# Reshaping a nanobody against a flavin reductase domain

The starting design is a 116-residue nanobody set against an FMN-binding flavin reductase domain protein from Thermotogae. All structures and outcomes here are computed, not measured.

Target sequence, possibly one domain of the protein: MDYEAMFKITYGMYVVTSETNGKKNGQIANVVFQVVAEPPTIAICINKQNLTHDFIQKSKVFGVSVLSQDTPLKLIGHFGFKSGRELDKFNDINHKIGVTGVPLLEDHCVANLEAKVVNAVDVGTHVVGYVKKVL

Starting nanobody: EVQLVESGGGLVQAGGSLRLFCAASGFTVSDYDFAWLRQAPGKRREWVALIFIGGNTNYADSVKDRFTISRDNAKNTVSLQMNSLKPEDTAIYFCARKQGDGGMLWGQGTQVTVSS

The two are predicted to dock like this:
Amino acid sequence: MDYEAMFKITYGMYVVTSETNGKKNGQIANVVFQVVAEPPTIAICINKQNLTHDFIQKSKVFGVSVLSQDTPLKLIGHFGFKSGRELDKFNDINHKIGVTGVPLLEDHCVANLEAKVVNAVDVGTHVVGYVKKVL
Amino acid sequence: EVQLVESGGGLVQAGGSLRLFCAASGFTVSDYDFAWLRQAPGKRREWVALIFIGGNTNYADSVKDRFTISRDNAKNTVSLQMNSLKPEDTAIYFCARKQGDGGMLWGQGTQVTVSS
Repeated sequence: MDYEAMFKITYGMYVVTSETNGKKNGQIANVVFQVVAEPPTIAICINKQNLTHDFIQKSKVFGVSVLSQDTPLKLIGHFGFKSGRELDKFNDINHKIGVTGVPLLEDHCVANLEAKVVNAVDVGTHVVGYVKKVL
Repeated sequence: EVQLVESGGGLVQAGGSLRLFCAASGFTVSDYDFAWLRQAPGKRREWVALIFIGGNTNYADSVKDRFTISRDNAKNTVSLQMNSLKPEDTAIYFCARKQGDGGMLWGQGTQVTVSS
């Protein structure tokens, strides 16, 4: 297998967020893409061991903050490598609460989306969700 | 045993180059996200470079275009190529891997000293 070909697949930089019972979390995600335009449907890929996976599984809602090119490395490291099991990731982060209750970043992002989970596929270590956008 | 061991640090003149290696054992580097961080004396540990499973990389502005993070799946290593080194790059450099629950696995670090 030529593993160099797999590295030619393009990925984005996003913060995927969710909420359950008043608790918020978020993580870096590289796999977010549009599946169909009508109804507006996106997919995300989340590791089953992550706290955000557990929140999404319970609440069935999530947010996506599309990061800008100038996003500080500290922010990417914060959401990508720190654990929401050990700290409140949103304590020092400017954010708003969406209509679904999920946190959405206000800094360093070019767009925010909120979505409801309509399907999830277990692919081993990860779950791939197909979700319909909620306003 | 699951561990990370850094190597390749040392003393180098300003303008020089150095390559750091992070050898992984007990797991496959292609399955995880990795970071290099550094800590200068009296300063907080700061992020230097990140590499995600899909190959996306991100760099601190202070090292952009001078440093390159990469992985070698055959050798099971992550490396940091550091070019055009400045005295401000003097620090202990740490390799870190994301754990599945959001924690981090750290190496012990390797010292890089850049003299003028």

Numbering runs sequentially along each chain, without an antibody scheme. The nanobody gathers around target Phe81, touching it with Asp33 and Ala35 of CDR1, framework Trp47, Leu50 and Phe52 of CDR2, and Lys98 and Met104 of CDR3. Trp47 and Leu50 also lie against the target helix carrying Leu73, while CDR3 hydrogen-bonds to target Gly80 and Ser83.

Every change is to the nanobody, and each variant is built on and compared with the incumbent, the best design so far.

## Variant 1

Q: Following Tyr59→Gln and Asp101→Ser, how does predicted binding compare with the incumbent's?

A: It is worse. Position 59 in CDR2 grazes target Leu73 either way. In CDR3, Ser101 loses the backbone hydrogen bond to target Ser83 and only brushes Ser83 and Arg85, although binder Gly103 gains a backbone bond to target Glu86. Removing an acid near arginine may be the cost, but neither change is isolated.

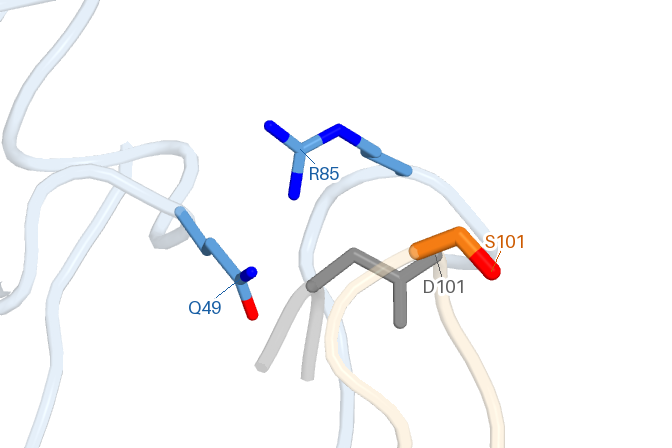
Asp101→Ser near target Gln49 and Arg85, with the old side chain gray, the new one orange and target residues blue. In every panel, a dashed line is a polar contact in that particular model; only those that persist from model to model count as bonds in the text.

## Variant 2

Q: What is the predicted consequence of Lys98→Tyr?

A: A steep decline. Lys98 rests on target Gly80 and Phe81 and hydrogen-bonds to the Gly80 backbone. With tyrosine, the binder cannot be placed reliably, so no new contacts explain the loss.

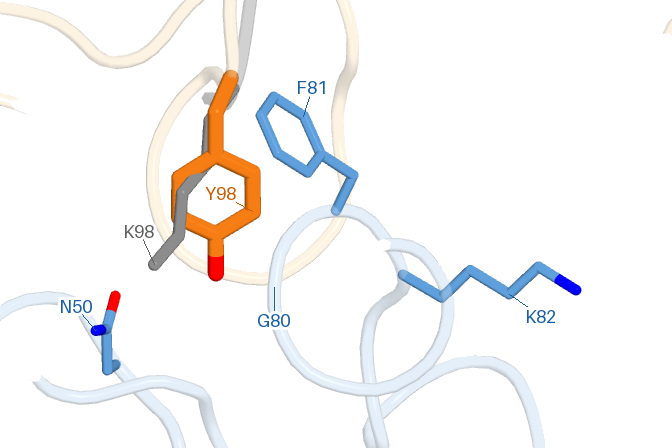
Lys98→Tyr with target Asn50, Gly80, Phe81 and Lys82.

## Variant 3

Q: Does Leu50→Tyr damage the interface?

A: Yes, predicted binding suffers badly. Leu50 nestles among target Leu73, Ile76 and Phe81, and the variant has no trustworthy bound structure. This greasy pocket probably cannot accommodate a large ring tipped with a hydroxyl.

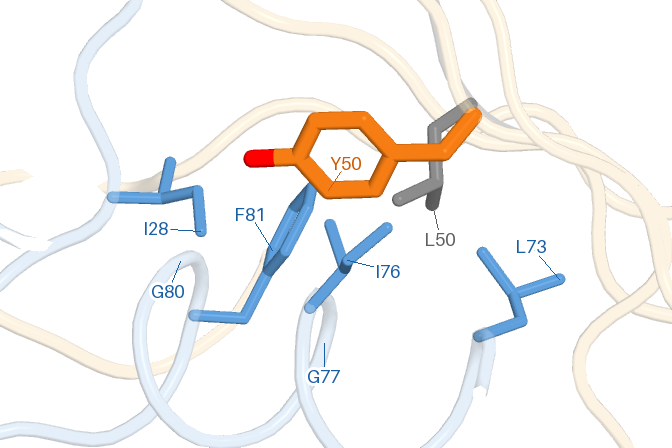
Leu50→Tyr with target Leu73, Ile76, Phe81 and nearby residues.

## Variant 4

Q: Up, down or flat: where do Leu50→Tyr, Ile53→Val and Tyr59→Lys send predicted binding?

A: Far down. Again no dependable placement emerges. In the incumbent, Ile53 has no consistent target contact and Tyr59 only skims target Leu73. Tyr50 is costly enough alone, and its companions do not rescue it.

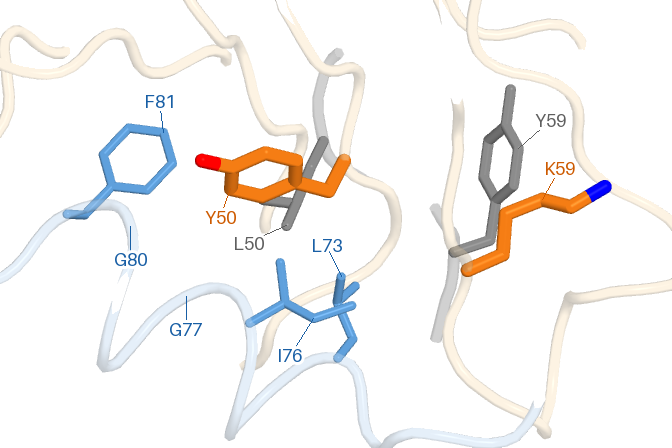
Leu50→Tyr and Tyr59→Lys with target Leu73, Ile76, Phe81 and nearby residues.

## Variant 5

Q: How does the binder compare after Gly100→Lys, Asp101→Leu and Gly102→Met?

A: It is predicted to bind worse. Lys100 and Met102 settle against target Gln49 and Glu86, where the glycines offered little contact. The backbone bond at 101 shifts from target Ser83 to Arg85, and binder Gly103 bonds to Glu86. The extra contact may not repay losing an acid and two flexible glycines beside this polar surface.

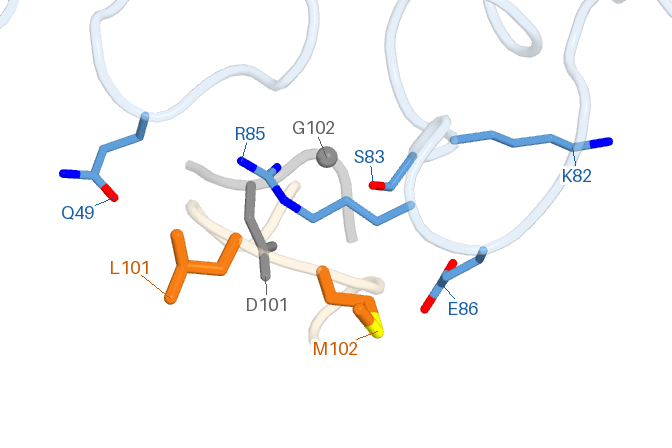
Asp101→Leu and Gly102→Met with target Ser83, Arg85, Glu86 and nearby residues.

## Variant 6

Q: What is the computed effect of Asn56→Ile?

A: Improvement. In CDR2, Asn56 touches target Tyr11 and hydrogen-bonds to the Gly12 backbone. Isoleucine gives up that bond but contacts both Tyr11 and Asn30, while binder Asp101 gains another hydrogen bond to target Ser83. Nonpolar packing beside the tyrosine ring seems worth the trade. This variant becomes the incumbent.

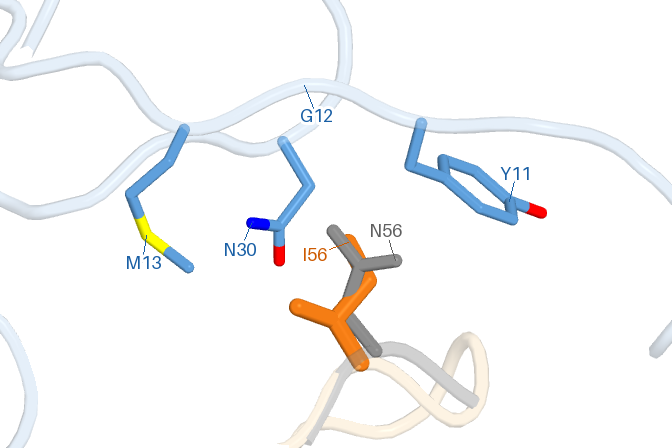
Asn56→Ile with target Tyr11, Gly12, Met13 and Asn30.

## Variant 7

Q: Do Asn58→Arg and Asp101→Lys harm the interface?

A: No, predicted binding benefits. In CDR2, the longer Arg58 keeps target Ile76 and also reaches Met13. Lys101 merely rests against target Arg85, surrendering the incumbent's salt bridge to it and hydrogen bonds to Leu51 and Ser83. The reach of Arg58 may outweigh those losses, but the contacts do not settle it. Both changes carry forward.

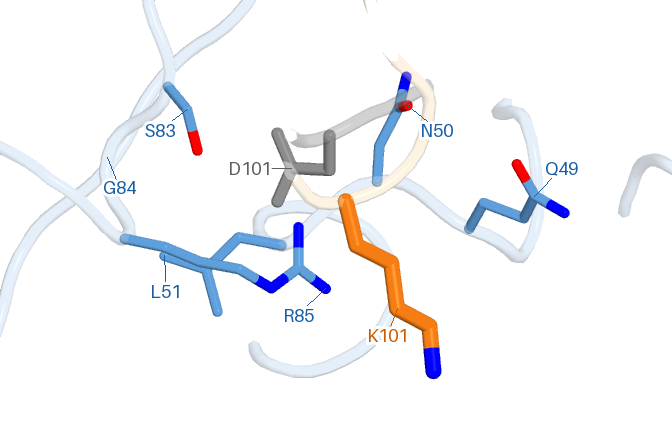
Asp101→Lys with target Leu51, Ser83, Arg85 and nearby residues.

## Variant 8

Q: Up, down or flat: what does Lys98→Tyr do on this incumbent?

A: Predicted binding goes down. Lys98 now touches only target Phe81, whereas tyrosine spreads across Phe81, Lys82 and Ser83. The broader contact does not explain the decline.

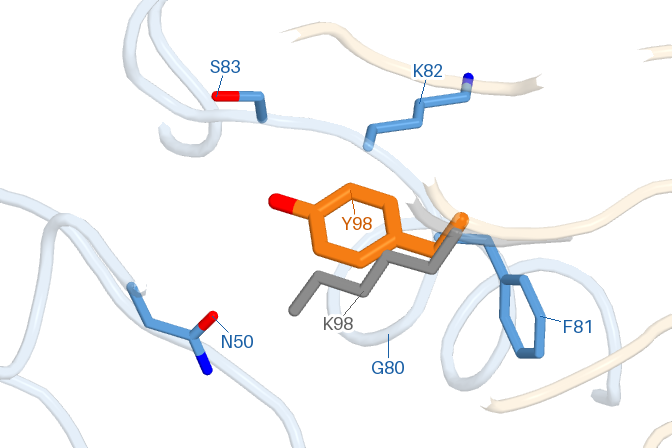
Lys98→Tyr with target Phe81, Lys82, Ser83 and nearby residues.

## Variant 9

Q: Following Arg58→Met, Gly102→Tyr and Met104→Leu, how does the binder compare?

A: It is predicted to bind far worse. Met58 retains target Met13 and Ile76, and Leu104 retains Phe81. Tyr102 leans on target Arg85, where glycine only brushed Ser83 and Glu86. Meanwhile binder Lys98 leaves Phe81, and Lys101 sits near the like charge of Arg85. A disturbed CDR3 is plausible, though no single change can be blamed.

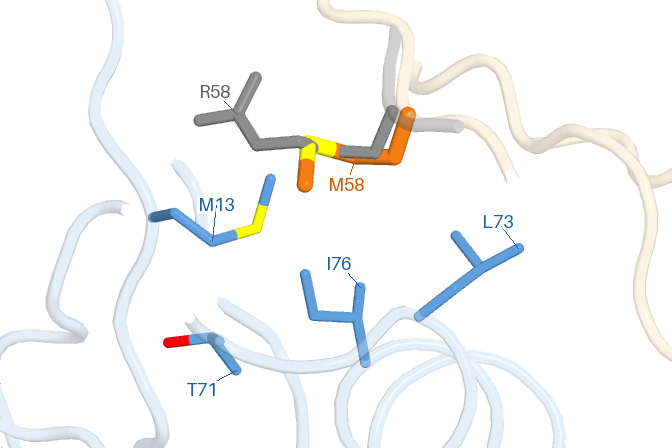
Arg58→Met with target Met13, Thr71, Leu73 and Ile76.

## Variant 10

Q: Briefly, what is the modelled consequence of Phe52→Ile?

A: A large decline. The Phe52 ring spans target Met13, Ile28, Asn30, Ile76 and Phe81. Isoleucine only grazes Met13, Asn30 and Phe81, and a new contact between binder Lys98 and target Gly80 does not compensate. The smaller side chain probably leaves this mostly nonpolar hollow underfilled.

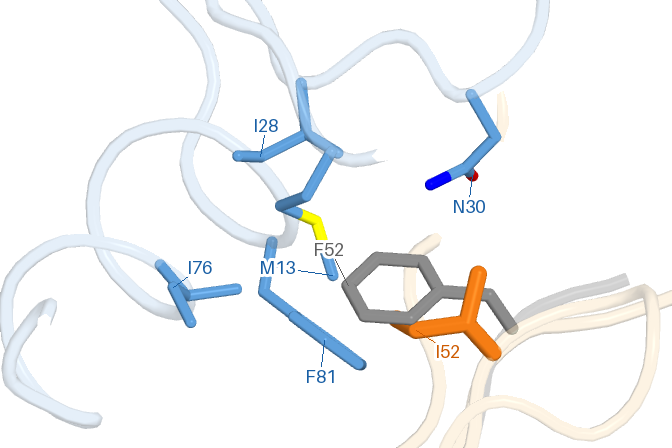
Phe52→Ile with target Met13, Ile28, Asn30, Ile76 and Phe81.

## Variant 11

Q: Does Tyr59→Phe damage the interface?

A: No, predicted binding holds about level. Either ring only skims target Leu73, so the hydroxyl appears dispensable. The incumbent keeps Tyr59.

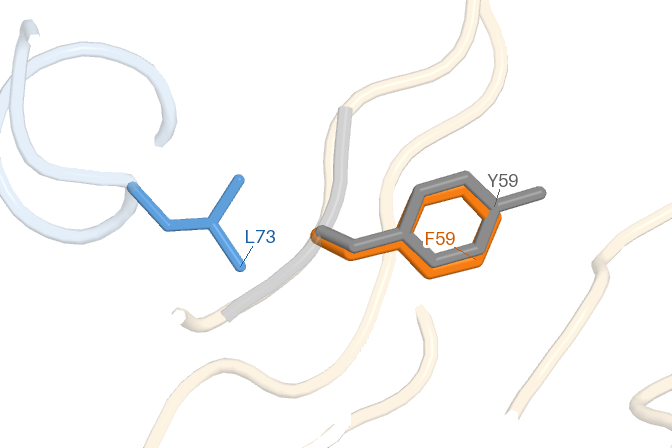
Tyr59→Phe with target Leu73.

## Variant 12

Q: Up, down or flat: where do Asp33→Leu, Leu50→Ile and Arg58→Val take predicted binding?

A: Sharply down. Leu33 adds target Ile28 and Gly80 to its Phe81 contact, Ile50 keeps leucine's partners, and Val58 trades target Met13 for Leu73. Binder Phe52 loses Phe81, suggesting that these changes together unsettle the core despite their nonpolar chemistry.

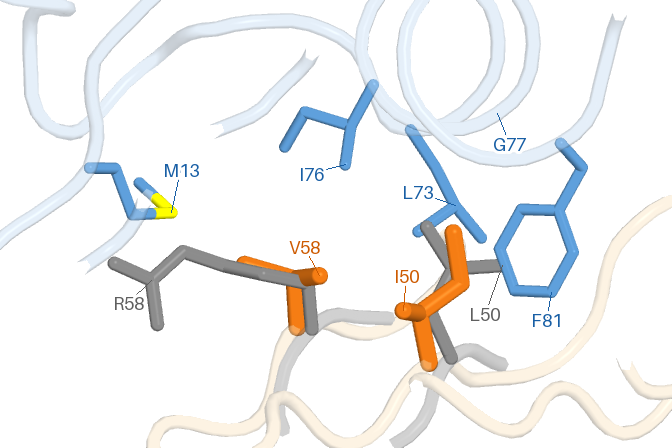
Leu50→Ile and Arg58→Val with target Met13, Leu73, Ile76, Gly77 and Phe81.

## Variant 13

Q: How does the binder compare following Gly54→Leu, Lys98→Tyr and Gly100→Asp?

A: It is predicted to bind better. In CDR2, Leu54 rests on target Tyr11, which glycine hardly reached. Tyr98 extends beyond lysine's Phe81 contact to cover target Gly80 through Ser83, hydrogen-bonding to the Lys82 and Ser83 backbones.

Where Gly100 made only glancing contact, Asp100 touches target Asn50, hydrogen-bonds to Ser83 and the Leu51 backbone, and forms a salt bridge with Arg85. It thus restores the network Asp101 once made. Against this, binder Lys101 lies near the like-charged Arg85, and Gly103 loses its bond to target Glu86.

Since Tyr98 alone hurts this same incumbent, the gain apparently needs one or both companions. All three changes carry forward.

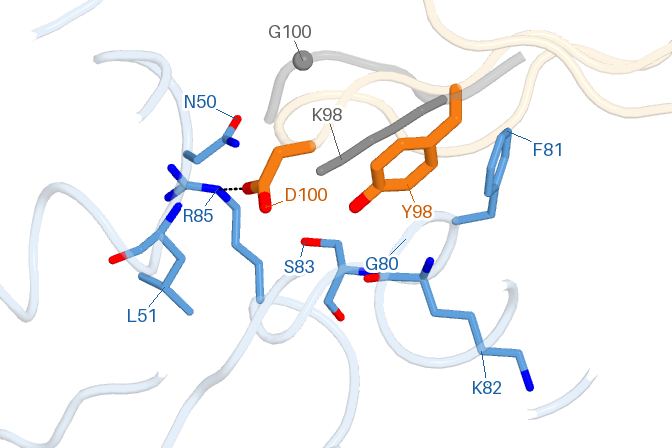
Lys98→Tyr and Gly100→Asp with target Leu51, Lys82, Ser83, Arg85 and nearby residues.

## Variant 14

Q: What is predicted for Leu50→Val, Ile56→His and Tyr59→Thr?

A: Decline. The shorter Val50 keeps target Leu73 and Phe81 but loses Ile76. His56 meets target Tyr11 and Asn30 as isoleucine does, and position 59 still grazes Leu73. A looser pocket at 50 or greater polarity at 56 could be responsible.

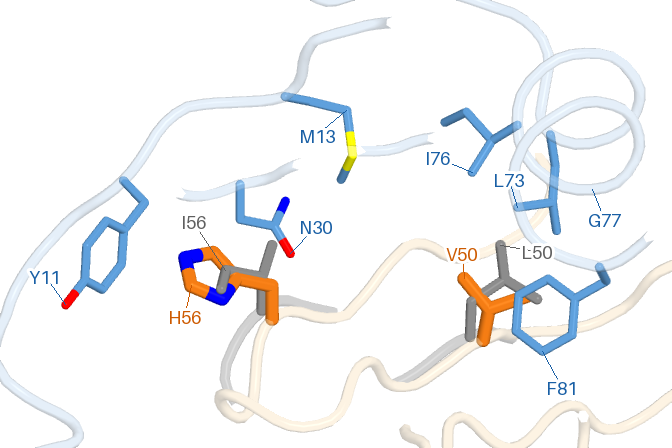
Leu50→Val and Ile56→His with target Tyr11, Asn30, Ile76 and nearby residues.

## Variant 15

Q: Does Phe52→Ile harm the interface of this incumbent?

A: Yes, predicted binding suffers severely. The ring's packing against target Met13, Ile28, Ile76 and Phe81 gives way to faint contact with Asn30 and Phe81. The gains elsewhere apparently cannot replace this anchor.

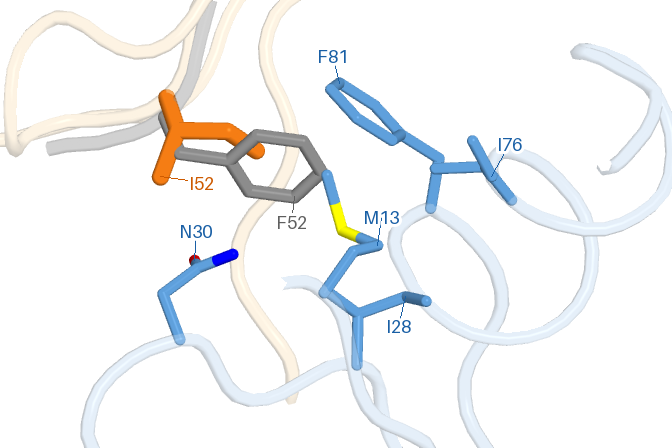
Phe52→Ile with target Met13, Ile28, Asn30, Ile76 and Phe81.

## Variant 16

Q: Up, down or flat: how does Tyr59→Leu affect predicted binding?

A: Roughly flat. Leucine brushes target Leu73 as lightly as tyrosine does, so this peripheral position seems not to need a ring. The incumbent stands.

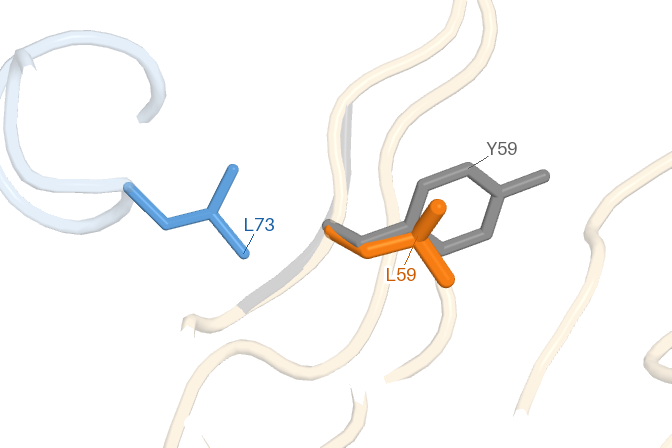
Tyr59→Leu with target Leu73.

## The final design

Variant 13 is the best overall, carrying Gly54→Leu, Asn56→Ile, Asn58→Arg, Lys98→Tyr, Gly100→Asp and Asp101→Lys. It is predicted to bind far better than the start, with a confidently modelled interface.

Final nanobody: EVQLVESGGGLVQAGGSLRLFCAASGFTVSDYDFAWLRQAPGKRREWVALIFILGITRYADSVKDRFTISRDNAKNTVSLQMNSLKPEDTAIYFCARYQDKGGMLWGQGTQVTVSS

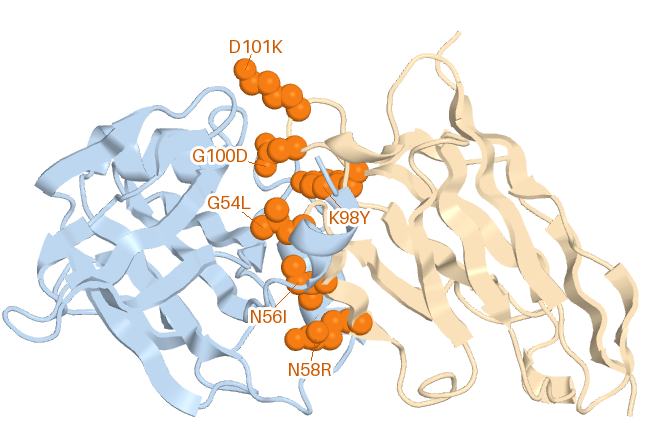
The final complex, target pale blue and binder pale orange, with side chains that differ from the start as orange spheres.

## What this target wants

The predictions favor a closely fitted, largely nonpolar core around target Phe81 and Ile76. Binder Phe52 supplies a broad ring and Leu50 a medium aliphatic side chain, supported by Asp33, Ala35, Trp47 and Met104. Beside target Tyr11, they favor nonpolar Ile56. The best design also places Leu54 there and extends a long Arg58 toward target Met13, though neither is tested alone.

At the target loop carrying Ser83 and Arg85, the favored arrangement is polar, with an acid at binder position 100 and Tyr98 bonding to the backbone. That support comes only as a package with Leu54, and Lys101 has no demonstrated benefit of its own.

The predictions argue against tyrosine at 50, isoleucine at 52 and tyrosine at 98 introduced alone. They also caution against bulky residues at 102 and β-branched ones at 50, both seen only in combinations. Position 59 accepts phenylalanine or leucine with no clear predicted gain.